# Refining a nanobody against a DUF4174 protein from Kordia

A helical arginine, with its long side chain and charged, hydrogen-bonding tip, marked the binding site on the DUF4174 domain-containing protein from Kordia. The site also included serines, hydrophobic side chains and parts of several loops and strands.

Target sequence: MRILCFLIAIVSAMTLQAQDFQNHQWKHRIIIVKGNDAERSSFLVQFHPTKQKELKERKIVIYAVGRTTTLINHADGENPIMFPDVKLPQKYAEMLEEDAVFEILLIGLDGGVKMRKTSTVTPQELYDKIDSMPMRRSELRKNE

Starting nanobody: EVQLVESGGGLVQAGGSLRLSCVASGITIRDRALAWYRQPPGNERDWVATIYKTQTFYADSVKGRFTVSRDNAKNTLYLQMNSLEPEDTATYYCWDIAGGIWGQGTLVTVSS

Predicted complex (target, then binder):
Amino acid sequence: MRILCFLIAIVSAMTLQAQDFQNHQWKHRIIIVKGNDAERSSFLVQFHPTKQKELKERKIVIYAVGRTTTLINHADGENPIMFPDVKLPQKYAEMLEEDAVFEILLIGLDGGVKMRKTSTVTPQELYDKIDSMPMRRSELRKNE
Amino acid sequence: EVQLVESGGGLVQAGGSLRLSCVASGITIRDRALAWYRQPPGNERDWVATIYKTQTFYADSVKGRFTVSRDNAKNTLYLQMNSLEPEDTATYYCWDIAGGIWGQGTLVTVSS
Repeated sequence: MRILCFLIAIVSAMTLQAQDFQNHQWKHRIIIVKGNDAERSSFLVQFHPTKQKELKERKIVIYAVGRTTTLINHADGENPIMFPDVKLPQKYAEMLEEDAVFEILLIGLDGGVKMRKTSTVTPQELYDKIDSMPMRRSELRKNE
Repeated sequence: EVQLVESGGGLVQAGGSLRLSCVASGITIRDRALAWYRQPPGNERDWVATIYKTQTFYADSVKGRFTVSRDNAKNTLYLQMNSLEPEDTATYYCWDIAGGIWGQGTLVTVSS
């Protein structure tokens, strides 16, 4: 019994760890940027690593969707963690407008779309939207 | 095919200088956000510098010592590294942020 419980716990931890980088609900706020290389460059450069603290405190991860998809996890470490050439989960791909050439989505902790734009936005606009949400306000009260 | 090819690494004594190059093909770097990263032996890749149009950004550990630049006519990104320290020993990579593409890396070894 003791050995079996120990093995079950090890397997459960490994399984959870293997799924965590794309299991975002109630863990991460998601930004998706879809566009051509210049559009994605213009947007992503605003979130260079010197902005890590602001992104981490808001639990932000970014999917950059182009010829390939890159996941940039700002939420779970002192430095951004980059996952090149990942698949965009189908549930998020279905949220994107089929005809939009450039699109930004903000998805909340609950998995709901909170902002959709077809033109670029600033980090401050995204932070202001996030900071207005009930779950974010609760986080801020706890950190006072 | 999109490729980034780094060069210019080598062995240098502390206090010395090196200039790294990253030649891009299959893309035009003019309007790209490009970055230098480095991977110290046995460690994860660390951000070093980013360039986008006229904007440049640097990690605190390299500010004042390293300069990122580009030559659009040669489709080449540069990293000028001055006042090198043993802690700068790493494989240096260029990275196209939007495309998610890494170069093969160039090794810089700084001896004390």

All structures and outcomes described here were computed predictions, and none was tested experimentally. Residues are numbered sequentially along each chain, not by an antibody scheme.

At the start, the binder's three variable loops (CDR1, CDR2 and CDR3) met the target helix from Asp37 to Val45, which carries that arginine, Arg40. The binder's framework reached target Pro49, Thr50 and Met82. Each variant added one mutation to the running best.

## 1. Ala33 to His

Replacing binder Ala33 with His in CDR1 weakened predicted binding, so the starting design stayed. Alanine had rested against target Ser41 and Val45, with a backbone hydrogen bond to Ser41. Histidine touched Leu44 and Val45 but lost Ser41, suggesting that its ring was too bulky for that close approach.

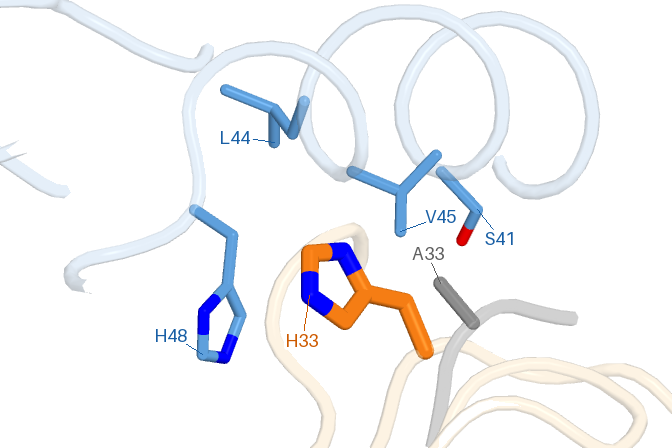
Ala33 to His, with the old side chain in gray, the new one in orange, and target Ser41, Leu44, Val45 and His48 in blue. Each close-up shows one of several predicted models, with close polar atoms joined by dashes; only those that persist from model to model count as bonds in the text.

## 2. Ala98 to Gly

Changing binder Ala98 to Gly in CDR3 made predicted binding much stronger, and this became the running best. Alanine had pressed against target Asp37, Arg40 and Ser41. Glycine gave up that packing, kept the backbone hydrogen bond to Arg40 and added one to Ser41.

Removing the methyl group probably let the whole binder settle differently, since framework residues Val2, Glu44 and Arg45 gained contacts with target Arg67, Ile81 and Met82, respectively.

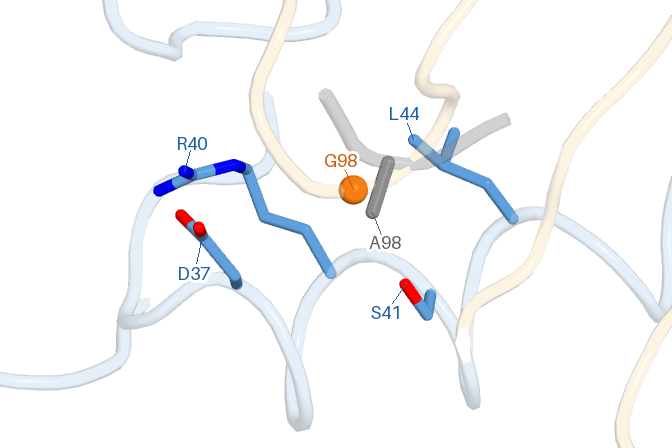
Ala98 to Gly beside target Asp37, Arg40, Ser41 and Leu44.

## 3. Ile97 to Met

The neighboring CDR3 mutation, Ile97 to Met, strengthened predicted binding and was carried forward with Gly98. Isoleucine had touched only target Leu44, whereas methionine also reached Val45 and made a backbone hydrogen bond to Arg40. Binder Ala33 and Tyr52 gained interactions with target Ser41. A flexible, unbranched side chain may have followed this hydrophobic patch more easily.

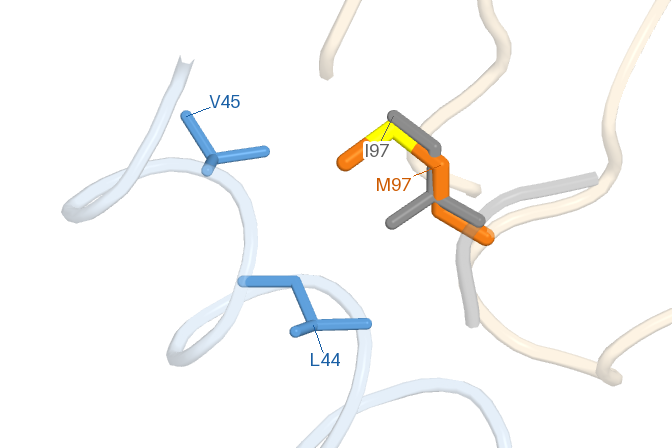
Ile97 to Met with target Leu44 and Val45.

## 4. Gly99 to Tyr

With binder Gly99 changed to Tyr in CDR3, predicted binding was far weaker, and the mutation was dropped. Glycine had formed a hydrogen bond between its backbone and that of target Arg67. The variant could not be placed reliably on the target, so crowding by the large ring was only a possible explanation.

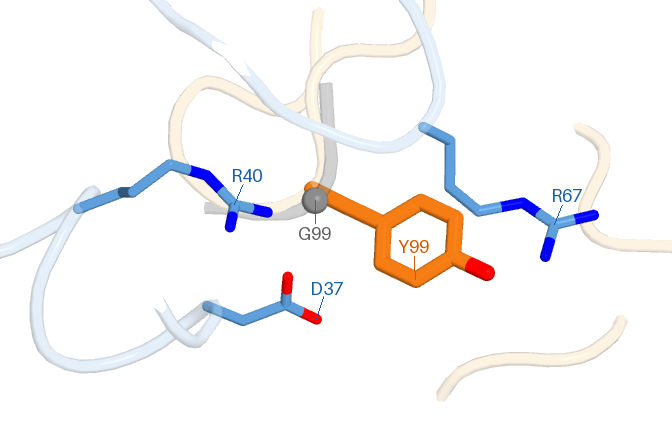
Gly99 to Tyr with target Asp37, Arg40 and Arg67.

## 5. Tyr52 to Leu

Mutating Tyr52 to Leu in CDR2 sharply weakened predicted binding, so tyrosine stayed. Its ring had covered target Ser41, Ser42 and Val45, while leucine reached only Val45. Binder Ala33 also lost its packing against target Ser41, and binder Arg45 lost target Met82. Leucine apparently suited the valine but lacked the reach to cover the serines.

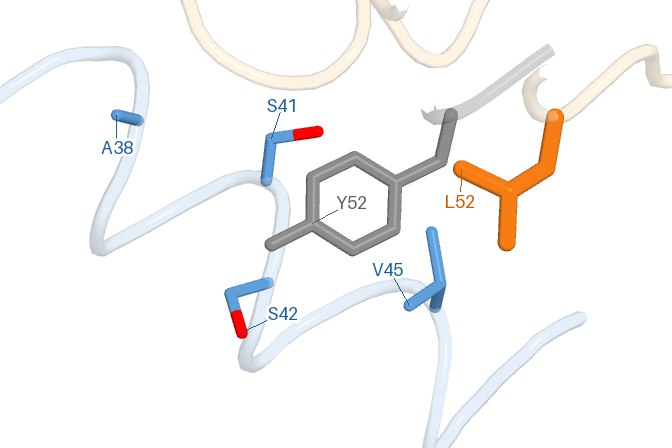
Tyr52 to Leu near target Ala38, Ser41, Ser42 and Val45.

## 6. Gly100 to Asn

The CDR3 mutation Gly100 to Asn gave much weaker predicted binding and was discarded. Glycine had bonded backbone to backbone with target Thr68. Asparagine made hydrogen bonds to Thr68 and Thr70, but the backbone pairing disappeared, as did the contacts of binder Val2 and Arg45 with target Arg67 and Met82. The new bonds seemingly came at the expense of the overall fit.

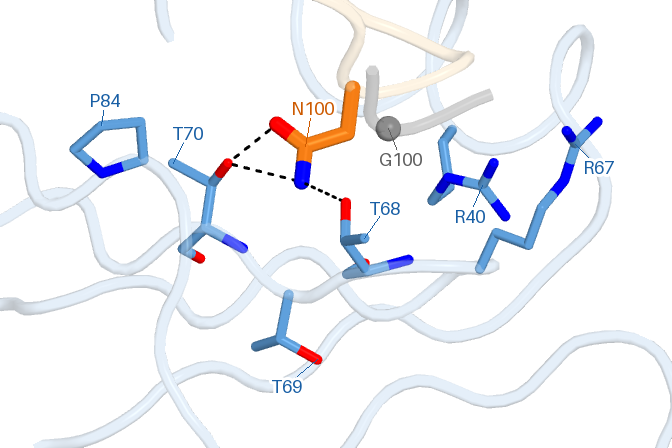
Gly100 to Asn among target Arg40, Arg67, Thr68, Thr70 and Pro84.

## 7. Phe57 to Tyr

Changing Phe57 to Tyr in CDR2 left predicted binding about the same, and the running best kept phenylalanine. Both rings lay against target Val45 and His48, and the added hydroxyl found no new partner. Binder Tyr52 lost contact with target Ser41 at no evident cost.

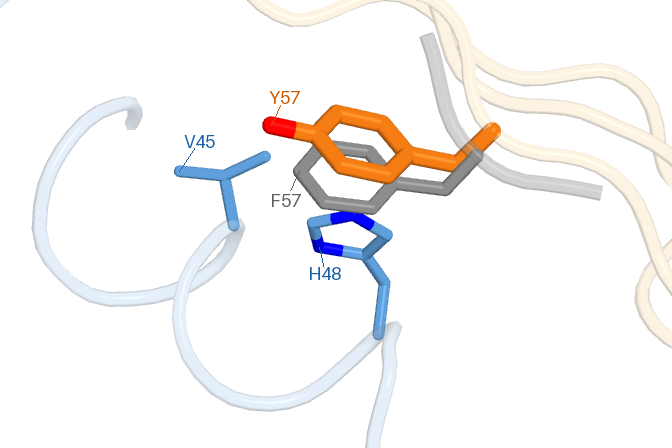
Phe57 to Tyr beside target Val45 and His48.

## 8. Gly100 to Ala

When binder Gly100 became Ala, predicted binding was weaker, and glycine was retained. Alanine preserved the backbone hydrogen bonds to target Thr68, although binder Met97 lost its bond to target Arg40. So small a change in contacts explained little, but the loop may have favored a backbone shape that glycine adopts more easily.

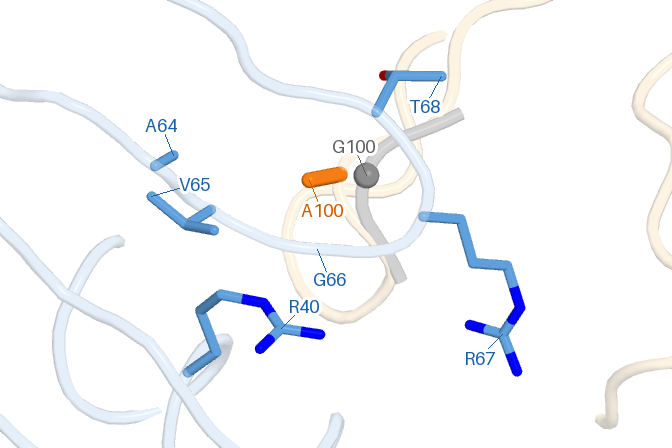
Gly100 to Ala with target Arg40 and the stretch from Ala64 to Thr68.

## 9. Gly100 to Leu

Gly100 to Leu in the binder also weakened predicted binding and was not kept. Leucine found new packing against target Arg40, Ala64 and Val65 but surrendered the hydrogen bonds to Thr68. As with asparagine, binder Val2 and Arg45 lost target Arg67 and Met82. All three replacements fell short, suggesting that any side chain here disturbed the loop's fit.

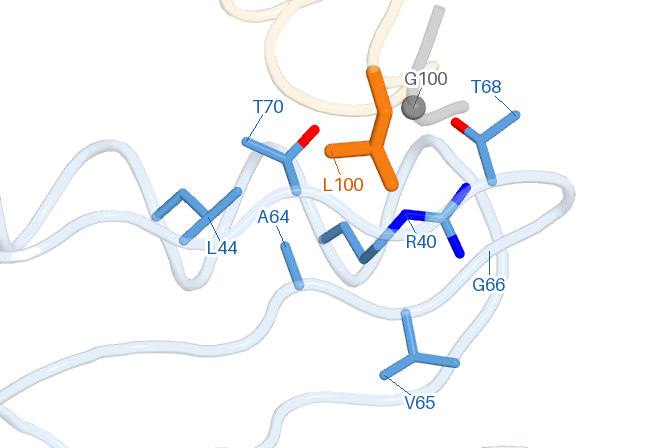
Gly100 to Leu among target Arg40, Ala64, Val65, Thr68 and Thr70.

## 10. Arg32 to Asn

Replacing Arg32 with Asn in CDR1 made predicted binding stronger, and it joined Met97 and Gly98 in the running best. Arginine had formed a salt bridge with target Asp37, whereas asparagine only grazed Asp37, Ala38 and Ser41. Binder Ile27 gained contact with target Arg67, binder Gly99 exchanged one hydrogen bond to Arg67 for another, and binder Met97 lost its bond to target Arg40.

These contacts did not clearly explain the gain. A salt bridge can be worth little once the cost of removing water and immobilizing a long side chain is paid, which may have applied here.

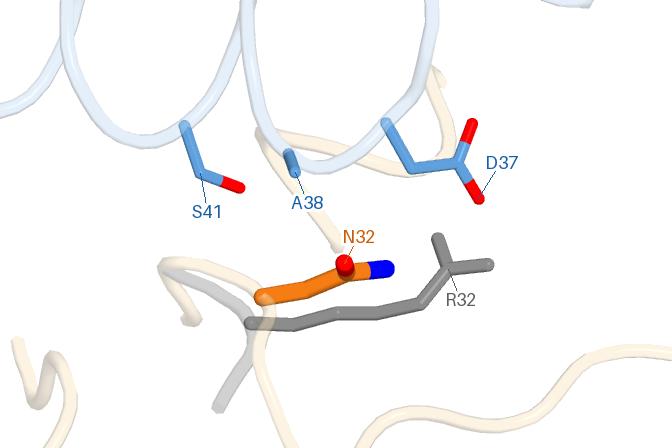
Arg32 to Asn near target Asp37, Ala38 and Ser41.

## 11. Gly98 to Ala

Reverting binder Gly98 to Ala made predicted binding far weaker, so glycine remained. The methyl group again pressed against target Asp37, Arg40 and Ser41, and the backbone hydrogen bonds to Arg40 and Ser41 vanished. Farther away, binder Ile27 lost target Arg67, and binder Arg45 lost target Met82 and Pro84. This supported the reading of variant 2, that one methyl group could shift the wider interface.

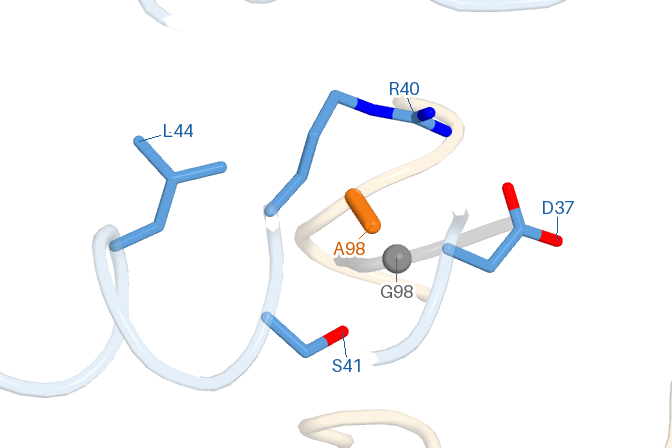
Gly98 to Ala, with the old binder superimposed on the new pose, beside target Asp37, Arg40, Ser41 and Leu44.

## 12. Phe57 to Leu

After binder Phe57 was mutated to Leu, predicted binding was essentially unchanged, and the running best stood. Leucine touched target His48 just as phenylalanine had in this background. Together with variant 7, this suggested a tolerant position that did not require an aromatic ring.

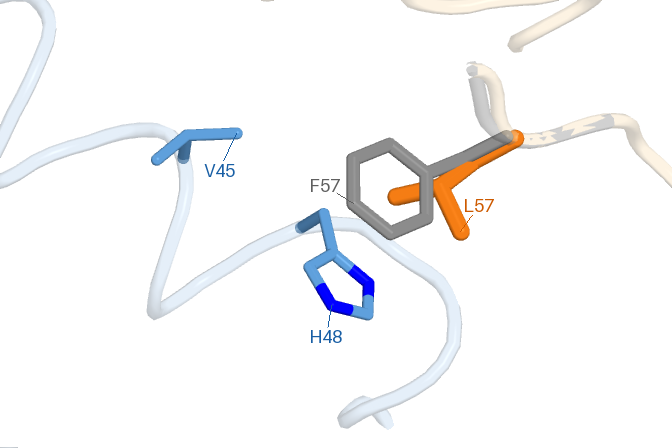
Phe57 to Leu with target Val45 and His48.

## 13. Met97 to Phe

Met97 to Phe in CDR3 greatly weakened predicted binding and was set aside. Both residues touched target Leu44, so the contacts did not account for the drop. Since methionine also outperformed isoleucine, its slender, flexible shape may have mattered more than hydrophobicity alone.

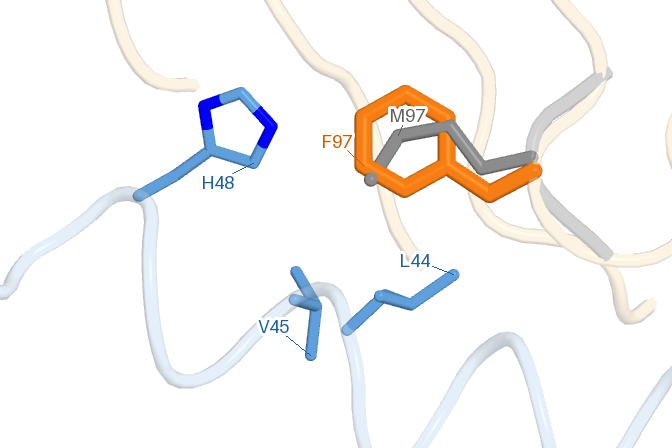
Met97 to Phe near target Leu44, Val45 and His48.

## 14. Tyr52 to Ile

Changing binder Tyr52 to Ile left predicted binding much weaker, and tyrosine was kept. Like leucine, isoleucine held target Val45 but lost Ser41 and Ser42. Binder Trp47 and Thr50 gained contacts with target His48, while binder Ile27, Ala33 and Arg45 lost packing elsewhere. Both aliphatic replacements pointed to a need for tyrosine's broad ring, though neither tested its hydroxyl separately.

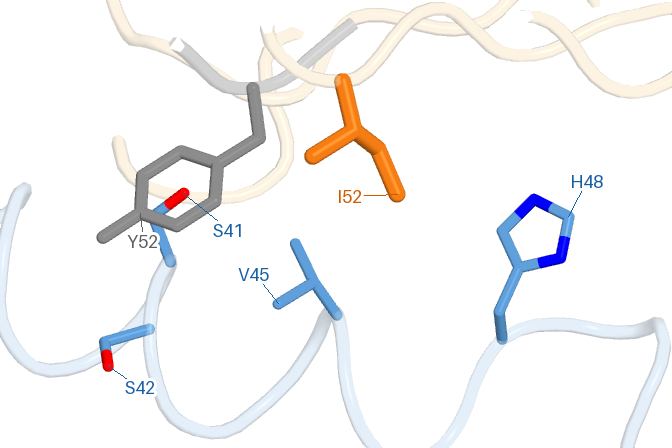
Tyr52 to Ile beside target Ser41, Ser42, Val45 and His48.

## 15. Gly98 to Tyr

Mutating binder Gly98 to Tyr produced far weaker predicted binding, leaving the running best unchanged. Glycine had hydrogen-bonded to target Arg40 and Ser41, but the variant's position on the target was too uncertain to interpret. If alanine already crowded this spot, tyrosine probably had no room.

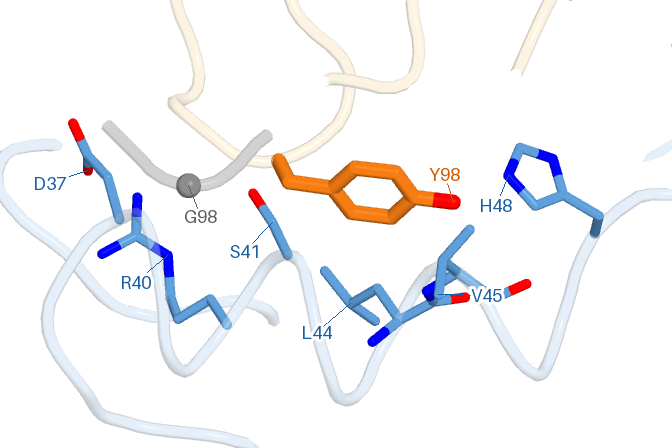
Gly98 to Tyr with target Asp37, Arg40, Ser41, Leu44, Val45 and His48.

## 16. Gly99 to Ala

The binder mutation Gly99 to Ala made little difference to predicted binding and was not adopted. Alanine kept the hydrogen bond to target Arg67 and added one between their backbones. Binder Ile101 replaced Ile27 against that arginine, and binder Tyr52 lost target Ser41. This position appeared to have room for a methyl group, though not for tyrosine's ring.

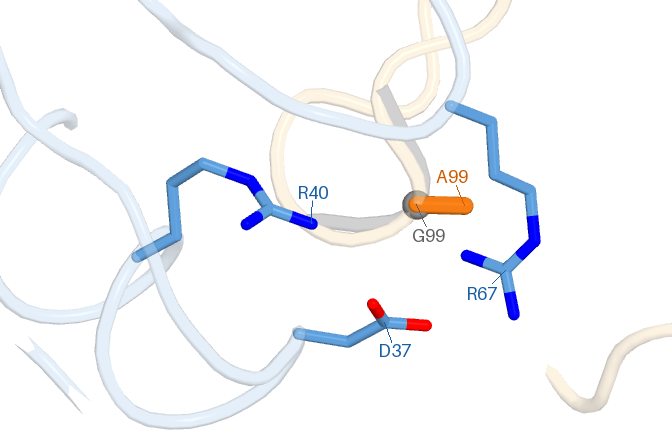
Gly99 to Ala near target Asp37, Arg40 and Arg67.

## The best design

Variant 10 was the best overall, carrying Arg32 to Asn, Ile97 to Met and Ala98 to Gly. Its interface was modelled with confidence, and its predicted binding was much stronger than that of the starting nanobody.

Final sequence: EVQLVESGGGLVQAGGSLRLSCVASGITIRDNALAWYRQPPGNERDWVATIYKTQTFYADSVKGRFTVSRDNAKNTLYLQMNSLEPEDTATYYCWDMGGGIWGQGTLVTVSS

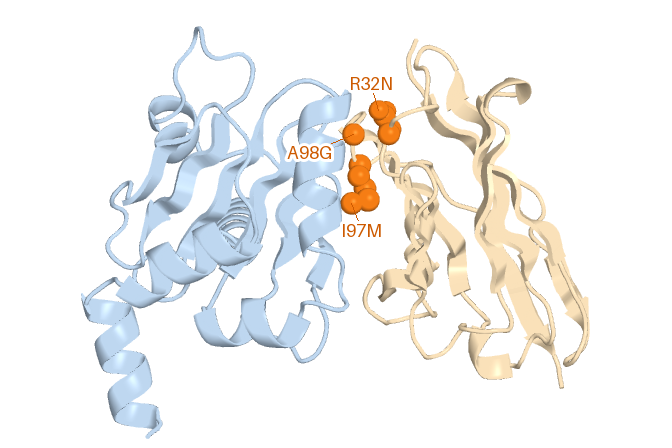
The final complex, with the target in pale blue, the binder in pale orange and the side chains that differ from the start as orange spheres.

## What this target wants from a binder

The predictions favored a CDR3 that bound largely through its backbone, with Gly98 at target Arg40 and Ser41, glycine or alanine at position 99 beside target Arg67, and Gly100 paired with target Thr68. Along the helix they favored flexible Met97 against target Leu44, small Ala33 at target Ser41, and aromatic Tyr52 across target Ser41, Ser42 and Val45. Binder position 32 did better with asparagine than arginine, while position 57 accepted phenylalanine, tyrosine or leucine beside target His48.

Binder Tyr37, Arg45, Trp95 and Trp102 surrounded target Met82, and binder Trp47 covered target Pro49 and Thr50, although none of these was varied. The predictions disfavored side chains at binder positions 98 and 100, bulky rings at 33, 97 and 99, and branched aliphatic residues at 52.